# Designing a nanobody against a bacterial ribonuclease P protein

The target is the protein component of bacterial ribonuclease P: MKFSESLKKNKDFQIVYRTGNSLANRSLVMYKKENGLGKNRLGISVSKKVGNSVVRHHLTRLVRESYRLQEEHFKCGYDIVIVVRVSAKEITYADMESALIHLGKLHDIYNIS

The starting binder is a 125-residue nanobody: QVQLVETGGGLVQTGGSLRLSCKASGRTIILLAMGWFRQAPGKERDFVAKIDLDDGETTYADSVKGRFTISRDNASNMVYLLMNNLKPEDTAVYYCAAVPFGLEFTESADGIDYWGQGTQVTVSS

Computed backbone of the complex, before any changes:
Amino acid sequence: MKFSESLKKNKDFQIVYRTGNSLANRSLVMYKKENGLGKNRLGISVSKKVGNSVVRHHLTRLVRESYRLQEEHFKCGYDIVIVVRVSAKEITYADMESALIHLGKLHDIYNIS
Amino acid sequence: QVQLVETGGGLVQTGGSLRLSCKASGRTIILLAMGWFRQAPGKERDFVAKIDLDDGETTYADSVKGRFTISRDNASNMVYLLMNNLKPEDTAVYYCAAVPFGLEFTESADGIDYWGQGTQVTVSS
Repeated sequence: MKFSESLKKNKDFQIVYRTGNSLANRSLVMYKKENGLGKNRLGISVSKKVGNSVVRHHLTRLVRESYRLQEEHFKCGYDIVIVVRVSAKEITYADMESALIHLGKLHDIYNIS
Repeated sequence: QVQLVETGGGLVQTGGSLRLSCKASGRTIILLAMGWFRQAPGKERDFVAKIDLDDGETTYADSVKGRFTISRDNASNMVYLLMNNLKPEDTAVYYCAAVPFGLEFTESADGIDYWGQGTQVTVSS
């Protein structure tokens, strides 16, 4: 990622889950929380219910790559946490990108260029 | 953010039935799971039942298995606890509980993020 950091600390995830705003589509839940840092931090969560470690790492990579390629469209200053839903276990890259963009627009943090 | 409101408590005789309801409202947070705890006088809040709102999976405390049923109405944002064959030891304040998506609904009260105000259930002999 060029302009964003990874959100890695469990404490930071918990703050976002408890105090941020969330919206969902069929594939993802997206949390948004203002962070005051002038940059975004991206957290990714895939429950063990979704699949084994191979499946979960694959989905994590799909989310990260989709965000990375769309990064310039996201408004700055947010902690963004993406939770992959069980129904997304077999999601394609194209559908992952669409799901991410959809929620970015619903949260009003995705700029259409 | 999330408000949980329980209804359906009351007085009932041993062997009777009650249905508790919990409505989640005022949400800016997508919930993963909802459930019920209960607190008898002088005791801790004990787990009763939970339902995963994403896949519908249910879990029950051993003391209520076969007597209690947790369910959800997708259209109304309601979770229900149907309590059959009630016993005096079921007497307690029943609390609706919820966790946001991304966290785990634990069977320990310490891990629960949102609570209702509680509804009294009294089972007389």

The target site spans helix residues Gln14, Tyr17, Arg18 and Lys49, strand residues Ser22, Leu23, Ala24, Val29, Tyr31 and Val83, and loop residues Gly20, Arg85 and Val86. It offers both greasy surface and positive charge. Nanobody numbering is sequential along the chain.

Every structure and binding effect here is computed, not measured. Each mutant is built from and compared with the incumbent, the best design so far.

1. D54E + P100E is expected to hurt badly. In the starting binder, Asp54 in CDR2 forms a salt bridge with target Arg85, and Pro100 in CDR3 rests against target Tyr17. The mutant has no reliable pose. Glu54 keeps the charge but lengthens its reach, while Glu100 replaces a rigid, nonpolar ring with a flexible acid; either could be responsible.

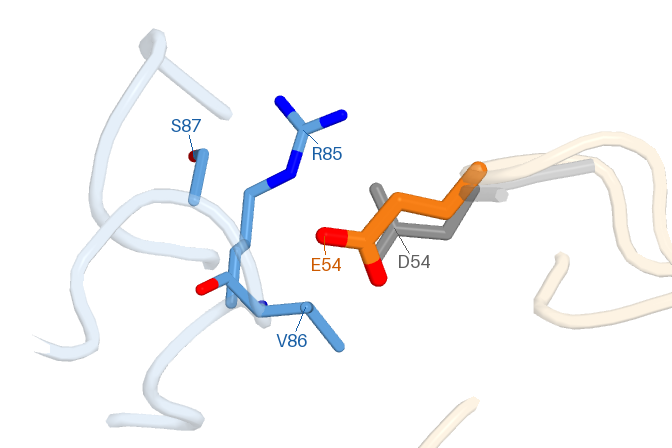
D54E laid onto the earlier pose, with the old side chain gray, the new one orange, and target Arg85, Val86 and Ser87 blue. The close-ups each come from a single predicted structure, whose polar contacts are dashed; the text goes by what most predictions agree on, which may be fewer bonds.

2. T28S + F101M ranks lower. In CDR1, Ser28 keeps threonine's backbone hydrogen bond with target Ser22 and adds contact with target Asn21. In CDR3, Met101 preserves phenylalanine's contacts with target Val29, Val83 and Tyr31 but loses Arg85. A flexible chain may fill this patch less well than a flat ring.

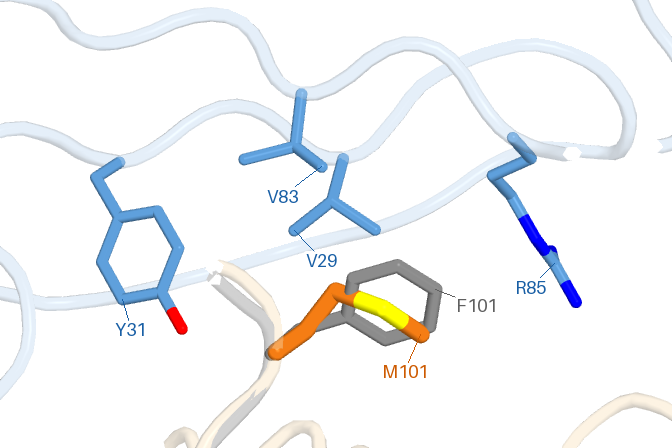
F101M beside target Val29, Tyr31, Val83 and Arg85.

3. P100V + G102M + L103S is computed to be strongly unfavorable. These CDR3 positions all face target Tyr17: Pro100 leans on it, Gly102 grazes it, and Leu103 covers both it and Arg18. No dependable pose emerges, perhaps because the swaps reshape the loop while removing leucine's greasy surface.

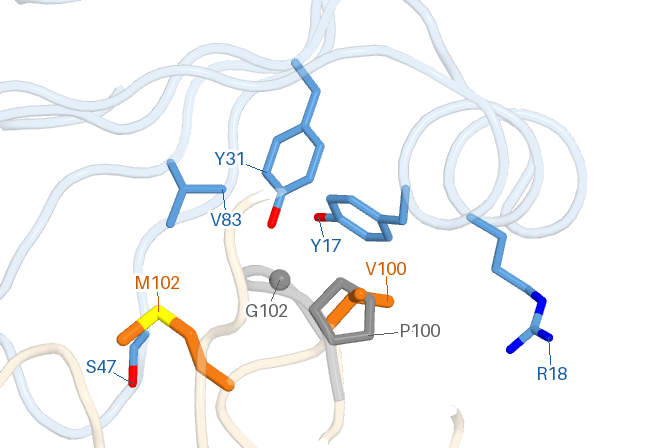
P100V and G102M near target Tyr17, Arg18, Tyr31 and Val83.

4. T28E + L31R + F101P ranks far lower, and its placement is uncertain. Proline removes the binder's aromatic ring from target Val29 and Val83, and lacks a backbone NH for hydrogen bonding. Binder Leu31 had no stable contact to lose, but arginine brings positive charge toward a basic site. The share owed to Glu28 is unknown.

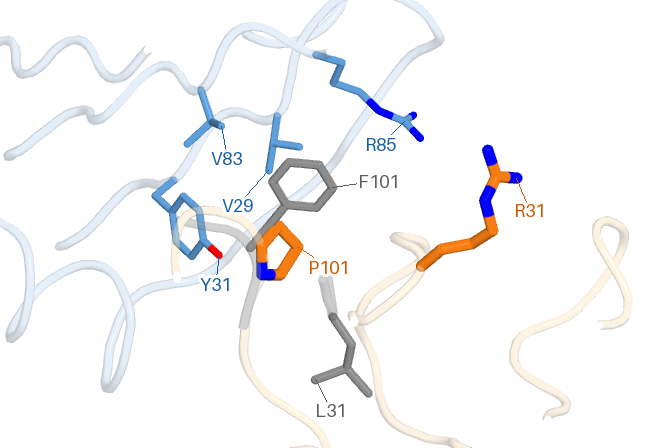
F101P and L31R with target Val29, Tyr31, Val83 and Arg85.

5. I29L + G102R + D113E is expected to do considerable harm. Binder Arg102 gains contact with target Tyr17, but Glu113 drops the salt bridge that Asp113 made with target Arg18. CDR1 loosens too: Leu29 loses isoleucine's light contacts, and Thr28 and Ile30 lose their hydrogen bonds with target Ser22. These losses seem to outweigh the gain.

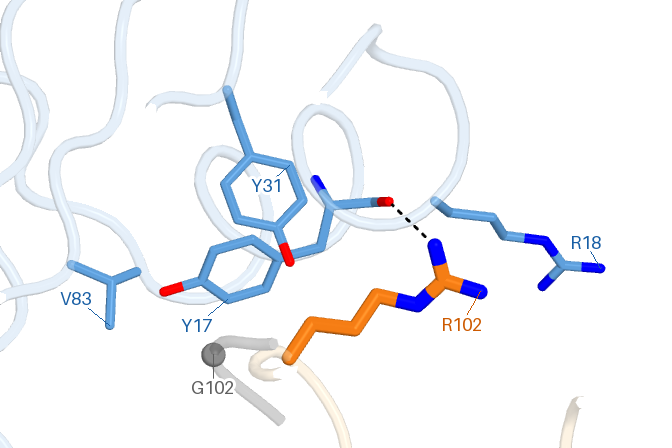
G102R among target Tyr17, Arg18, Tyr31 and Val83.

6. P100K + G102K is computed to be highly unfavorable. The model cannot settle on a pose. Long, positive side chains replace the binder's compact residues beside target Tyr17, so crowding, repulsion from target Arg18 and a distorted loop are all plausible causes.

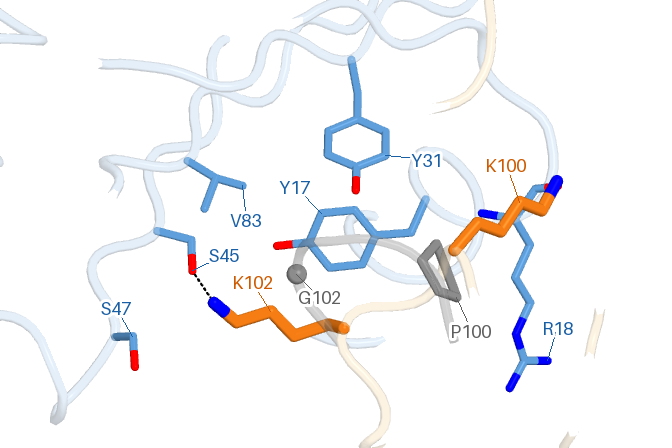
P100K and G102K near target Tyr17, Arg18, Tyr31 and Val83.

7. T28P + G111D is expected to help, and becomes the incumbent. Neither new residue holds a steady contact, and Pro28 gives up the backbone bond with target Ser22. The pose shifts, however: binder Ile30 leaves target Ser22 and Leu23, while binder Leu31 settles against both and against Val29. Proline may favor a CDR1 shape that presents leucine to this strand surface, though the swaps are not tested separately.

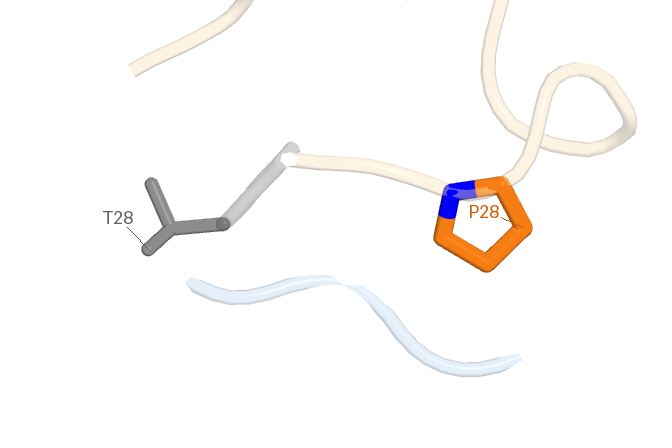
T28P with the old binder laid onto the new pose, and no target residue close enough to draw.

8. With L103W + Y114W, the design ranks lower. Binder Trp103 keeps target Tyr17 and reaches Asn10 and Gln14, but abandons leucine's contact with Arg18. Binder Trp114 lies against that arginine, which tyrosine only brushed. The added contacts don't explain the decline; the larger rings may simply fit less comfortably.

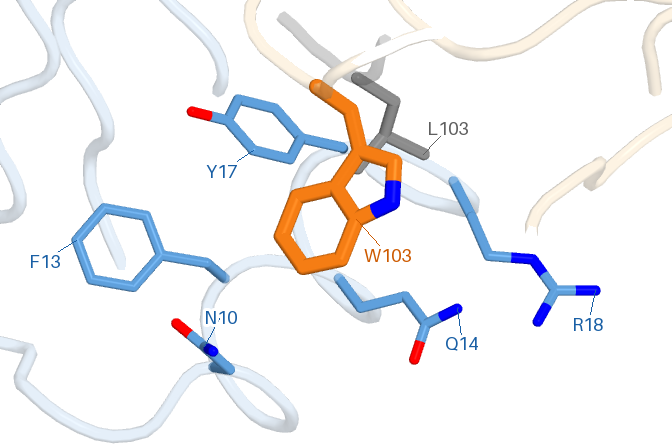
L103W beside target Asn10, Gln14, Tyr17 and Arg18.

9. D52F + L53P + F101Y is computed to be favorable, and all three swaps carry forward. Binder Phe52 trades aspartate's salt bridge with target Lys49 for nonpolar contact with Lys49 and Val86. Tyr101 makes the same contacts as phenylalanine. Pro53, like the leucine before it, has no lasting contact, though it could stiffen CDR2. The contacts don't single out a cause.

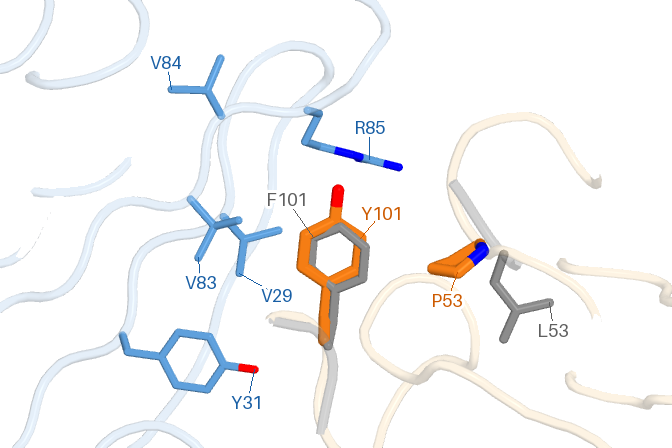
F101Y and L53P with target Val29, Tyr31, Val83 and Arg85.

10. I30L + L31W + D54N ranks much lower, with no trustworthy pose. Binder Ile30 is peripheral in the incumbent, but Leu31 nestles against target Ser22, Leu23, Ala24 and Val29, where tryptophan may be too large. Binder Asp54 pairs with target Arg85 and hydrogen-bonds to the Val86 backbone. Asparagine has a similar shape but lacks the charge for that pairing.

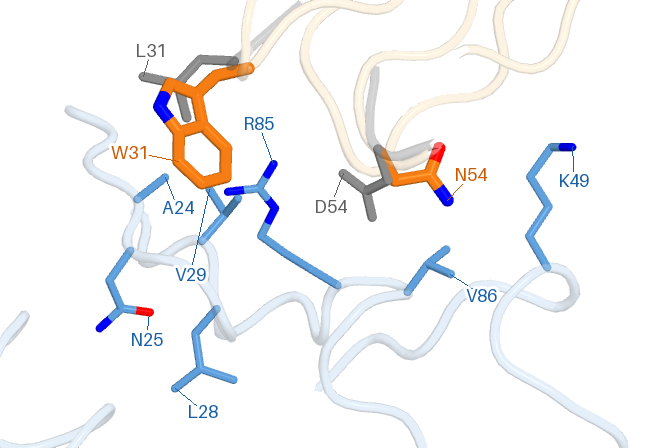
L31W and D54N laid onto the earlier pose, near target Ala24, Val29, Arg85 and Val86.

11. L31M + D54M + E57Q is expected to hurt severely. No convincing complex is predicted. The CDR2 swaps remove the charges through which Asp54 and Glu57 pair with target Arg85 and Lys49. That is a likely cause, although methionine at binder position 31 also loses leucine's branched shape.

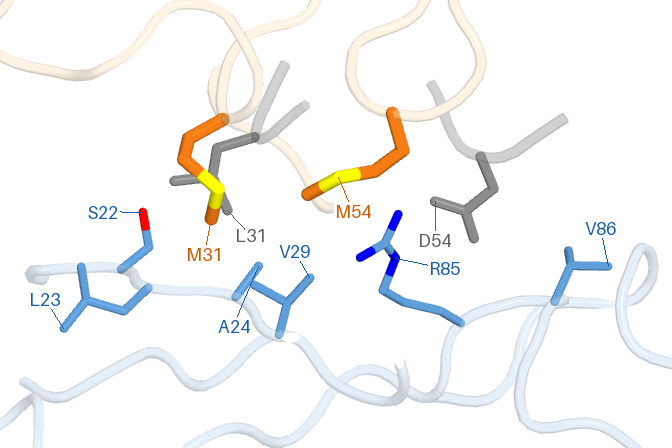
L31M and D54M near target Ser22, Leu23, Val29, Arg85 and Val86.

12. I30F + E57D + P100S comes out far lower in the ranking. Binder Asp57 keeps the salt bridge with target Lys49, and Phe30 finds no regular partner. Ser100 hydrogen-bonds to the backbone of target Tyr17 but loses proline's contact with Arg18. Binder Leu103 also leaves Arg18, and Leu31 leaves target Leu23. Proline may have been holding CDR3 in register.

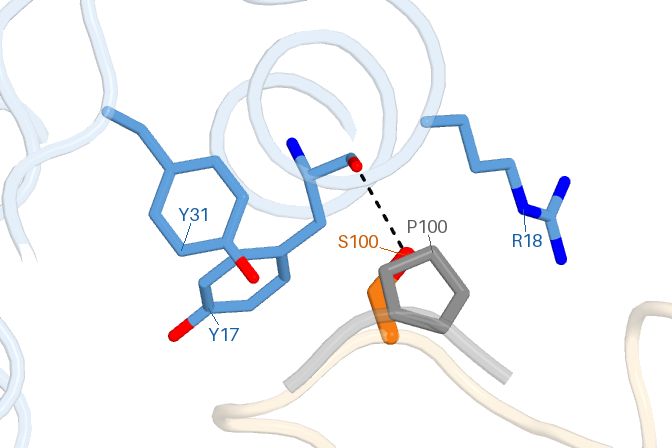
P100S beside target Tyr17, Arg18 and Tyr31.

13. F52D + Y101F + D111G ranks higher and takes over as the incumbent. Each swap restores a starting residue. Binder Asp52 gives up target Val86 and regains the salt bridge with Lys49, a plausible source of the gain. Phe101 matches tyrosine's contacts, and position 111 stays out of the interface. Pro28 and Pro53 remain, suggesting that they mattered more than the swaps they arrived with.

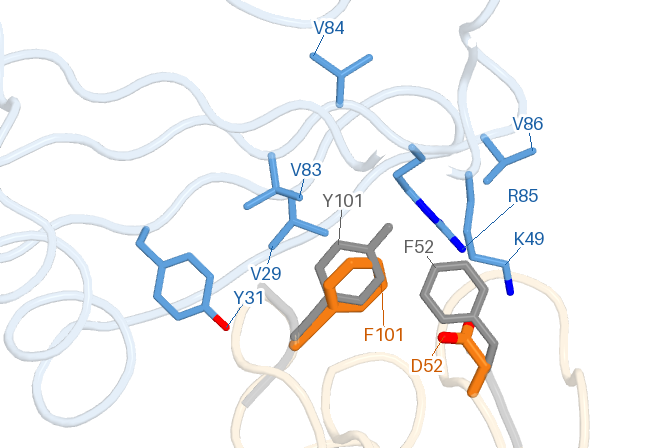
Y101F and F52D with target Val29, Tyr31, Lys49, Val83 and Val86.

14. L31Q + D52Q + D54Y is computed to be very unfavorable, leaving the pose unresolved. Binder Gln31 puts a polar amide where leucine met target Leu23 and Val29. The other swaps remove the acids facing target Lys49 and Arg85. Since an earlier incumbent managed without Asp52, positions 31 and 54 are the stronger suspects.

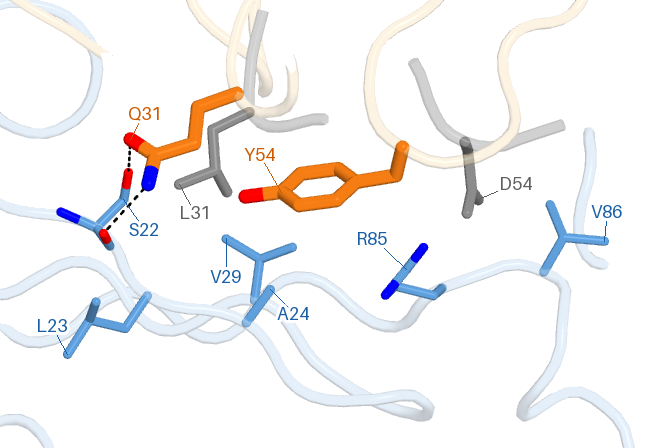
D54Y and L31Q near target Ser22, Leu23, Val29, Arg85 and Val86.

15. P100I + G102Y is expected to hurt greatly. Both new side chains could in principle sit against target Tyr17, yet the model finds no credible arrangement. Proline restricts the backbone and glycine permits unusual turns, so this stretch of CDR3 may need their geometry more than extra surface.

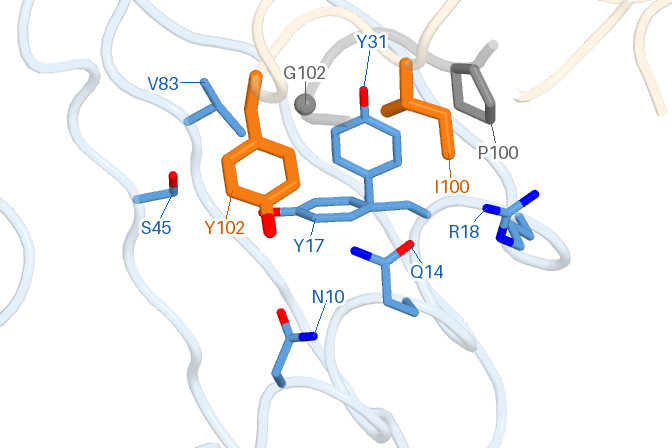
P100I and G102Y among target Gln14, Tyr17, Arg18 and Tyr31.

16. D52E + L103D ranks far below the incumbent. Despite keeping the charge, binder Glu52 loses the salt bridge with target Lys49. Asp103 still meets target Tyr17 but loses leucine's contact with Arg18, and the binder's Asp113 stops pairing with that arginine too. Side-chain length and placement appear to matter as much as charge.

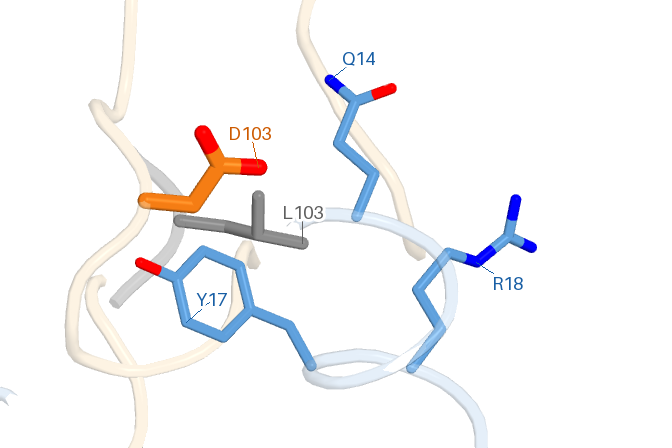
L103D beside target Gln14, Tyr17 and Arg18.

The best design overall comes from mutant 13: QVQLVETGGGLVQTGGSLRLSCKASGRPIILLAMGWFRQAPGKERDFVAKIDPDDGETTYADSVKGRFTISRDNASNMVYLLMNNLKPEDTAVYYCAAVPFGLEFTESADGIDYWGQGTQVTVSS

It differs from the start only by T28P + L53P, ranks far higher, and has a confidently predicted interface. Neither proline touches the target steadily, so they probably act through loop shape.

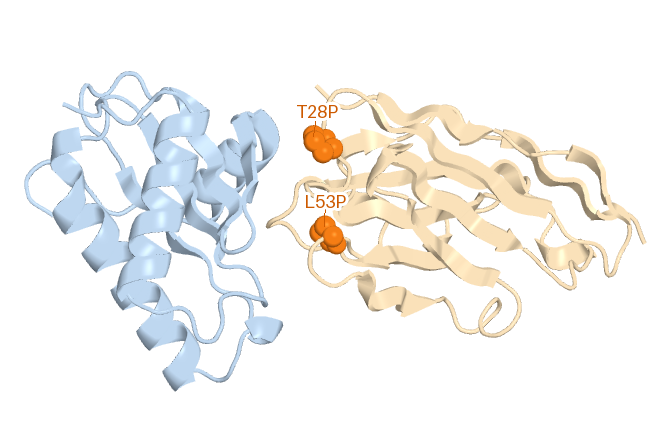
The final complex, with the target pale blue, the binder pale orange, and the changed side chains Pro28 and Pro53 as orange spheres.

So what does this target want? The predictions favor nonpolar contacts flanked by well-placed acids. Binder Leu31 covers target Ser22, Leu23 and Val29. An aromatic ring at 101, phenylalanine in the best design, lies against target Val29 and Val83 while its backbone bonds to Tyr31. Binder Pro100 and Leu103 cover target Tyr17 and Arg18, with a compact Gly102 between them. Among the binder's acids, Asp54 pairs with target Arg85, Asp113 with Arg18, and Asp52, Asp55 and Glu57 with Lys49. Position 52 can also accommodate phenylalanine.

The predictions argue against replacing Pro100, enlarging Gly102, disturbing Leu31, Asp54 or Leu103, adding positive charge, or treating glutamate as a stand-in for aspartate. Because the swaps came in groups, these warnings are firmest where they recur, at binder positions 31, 54, 100 and 102.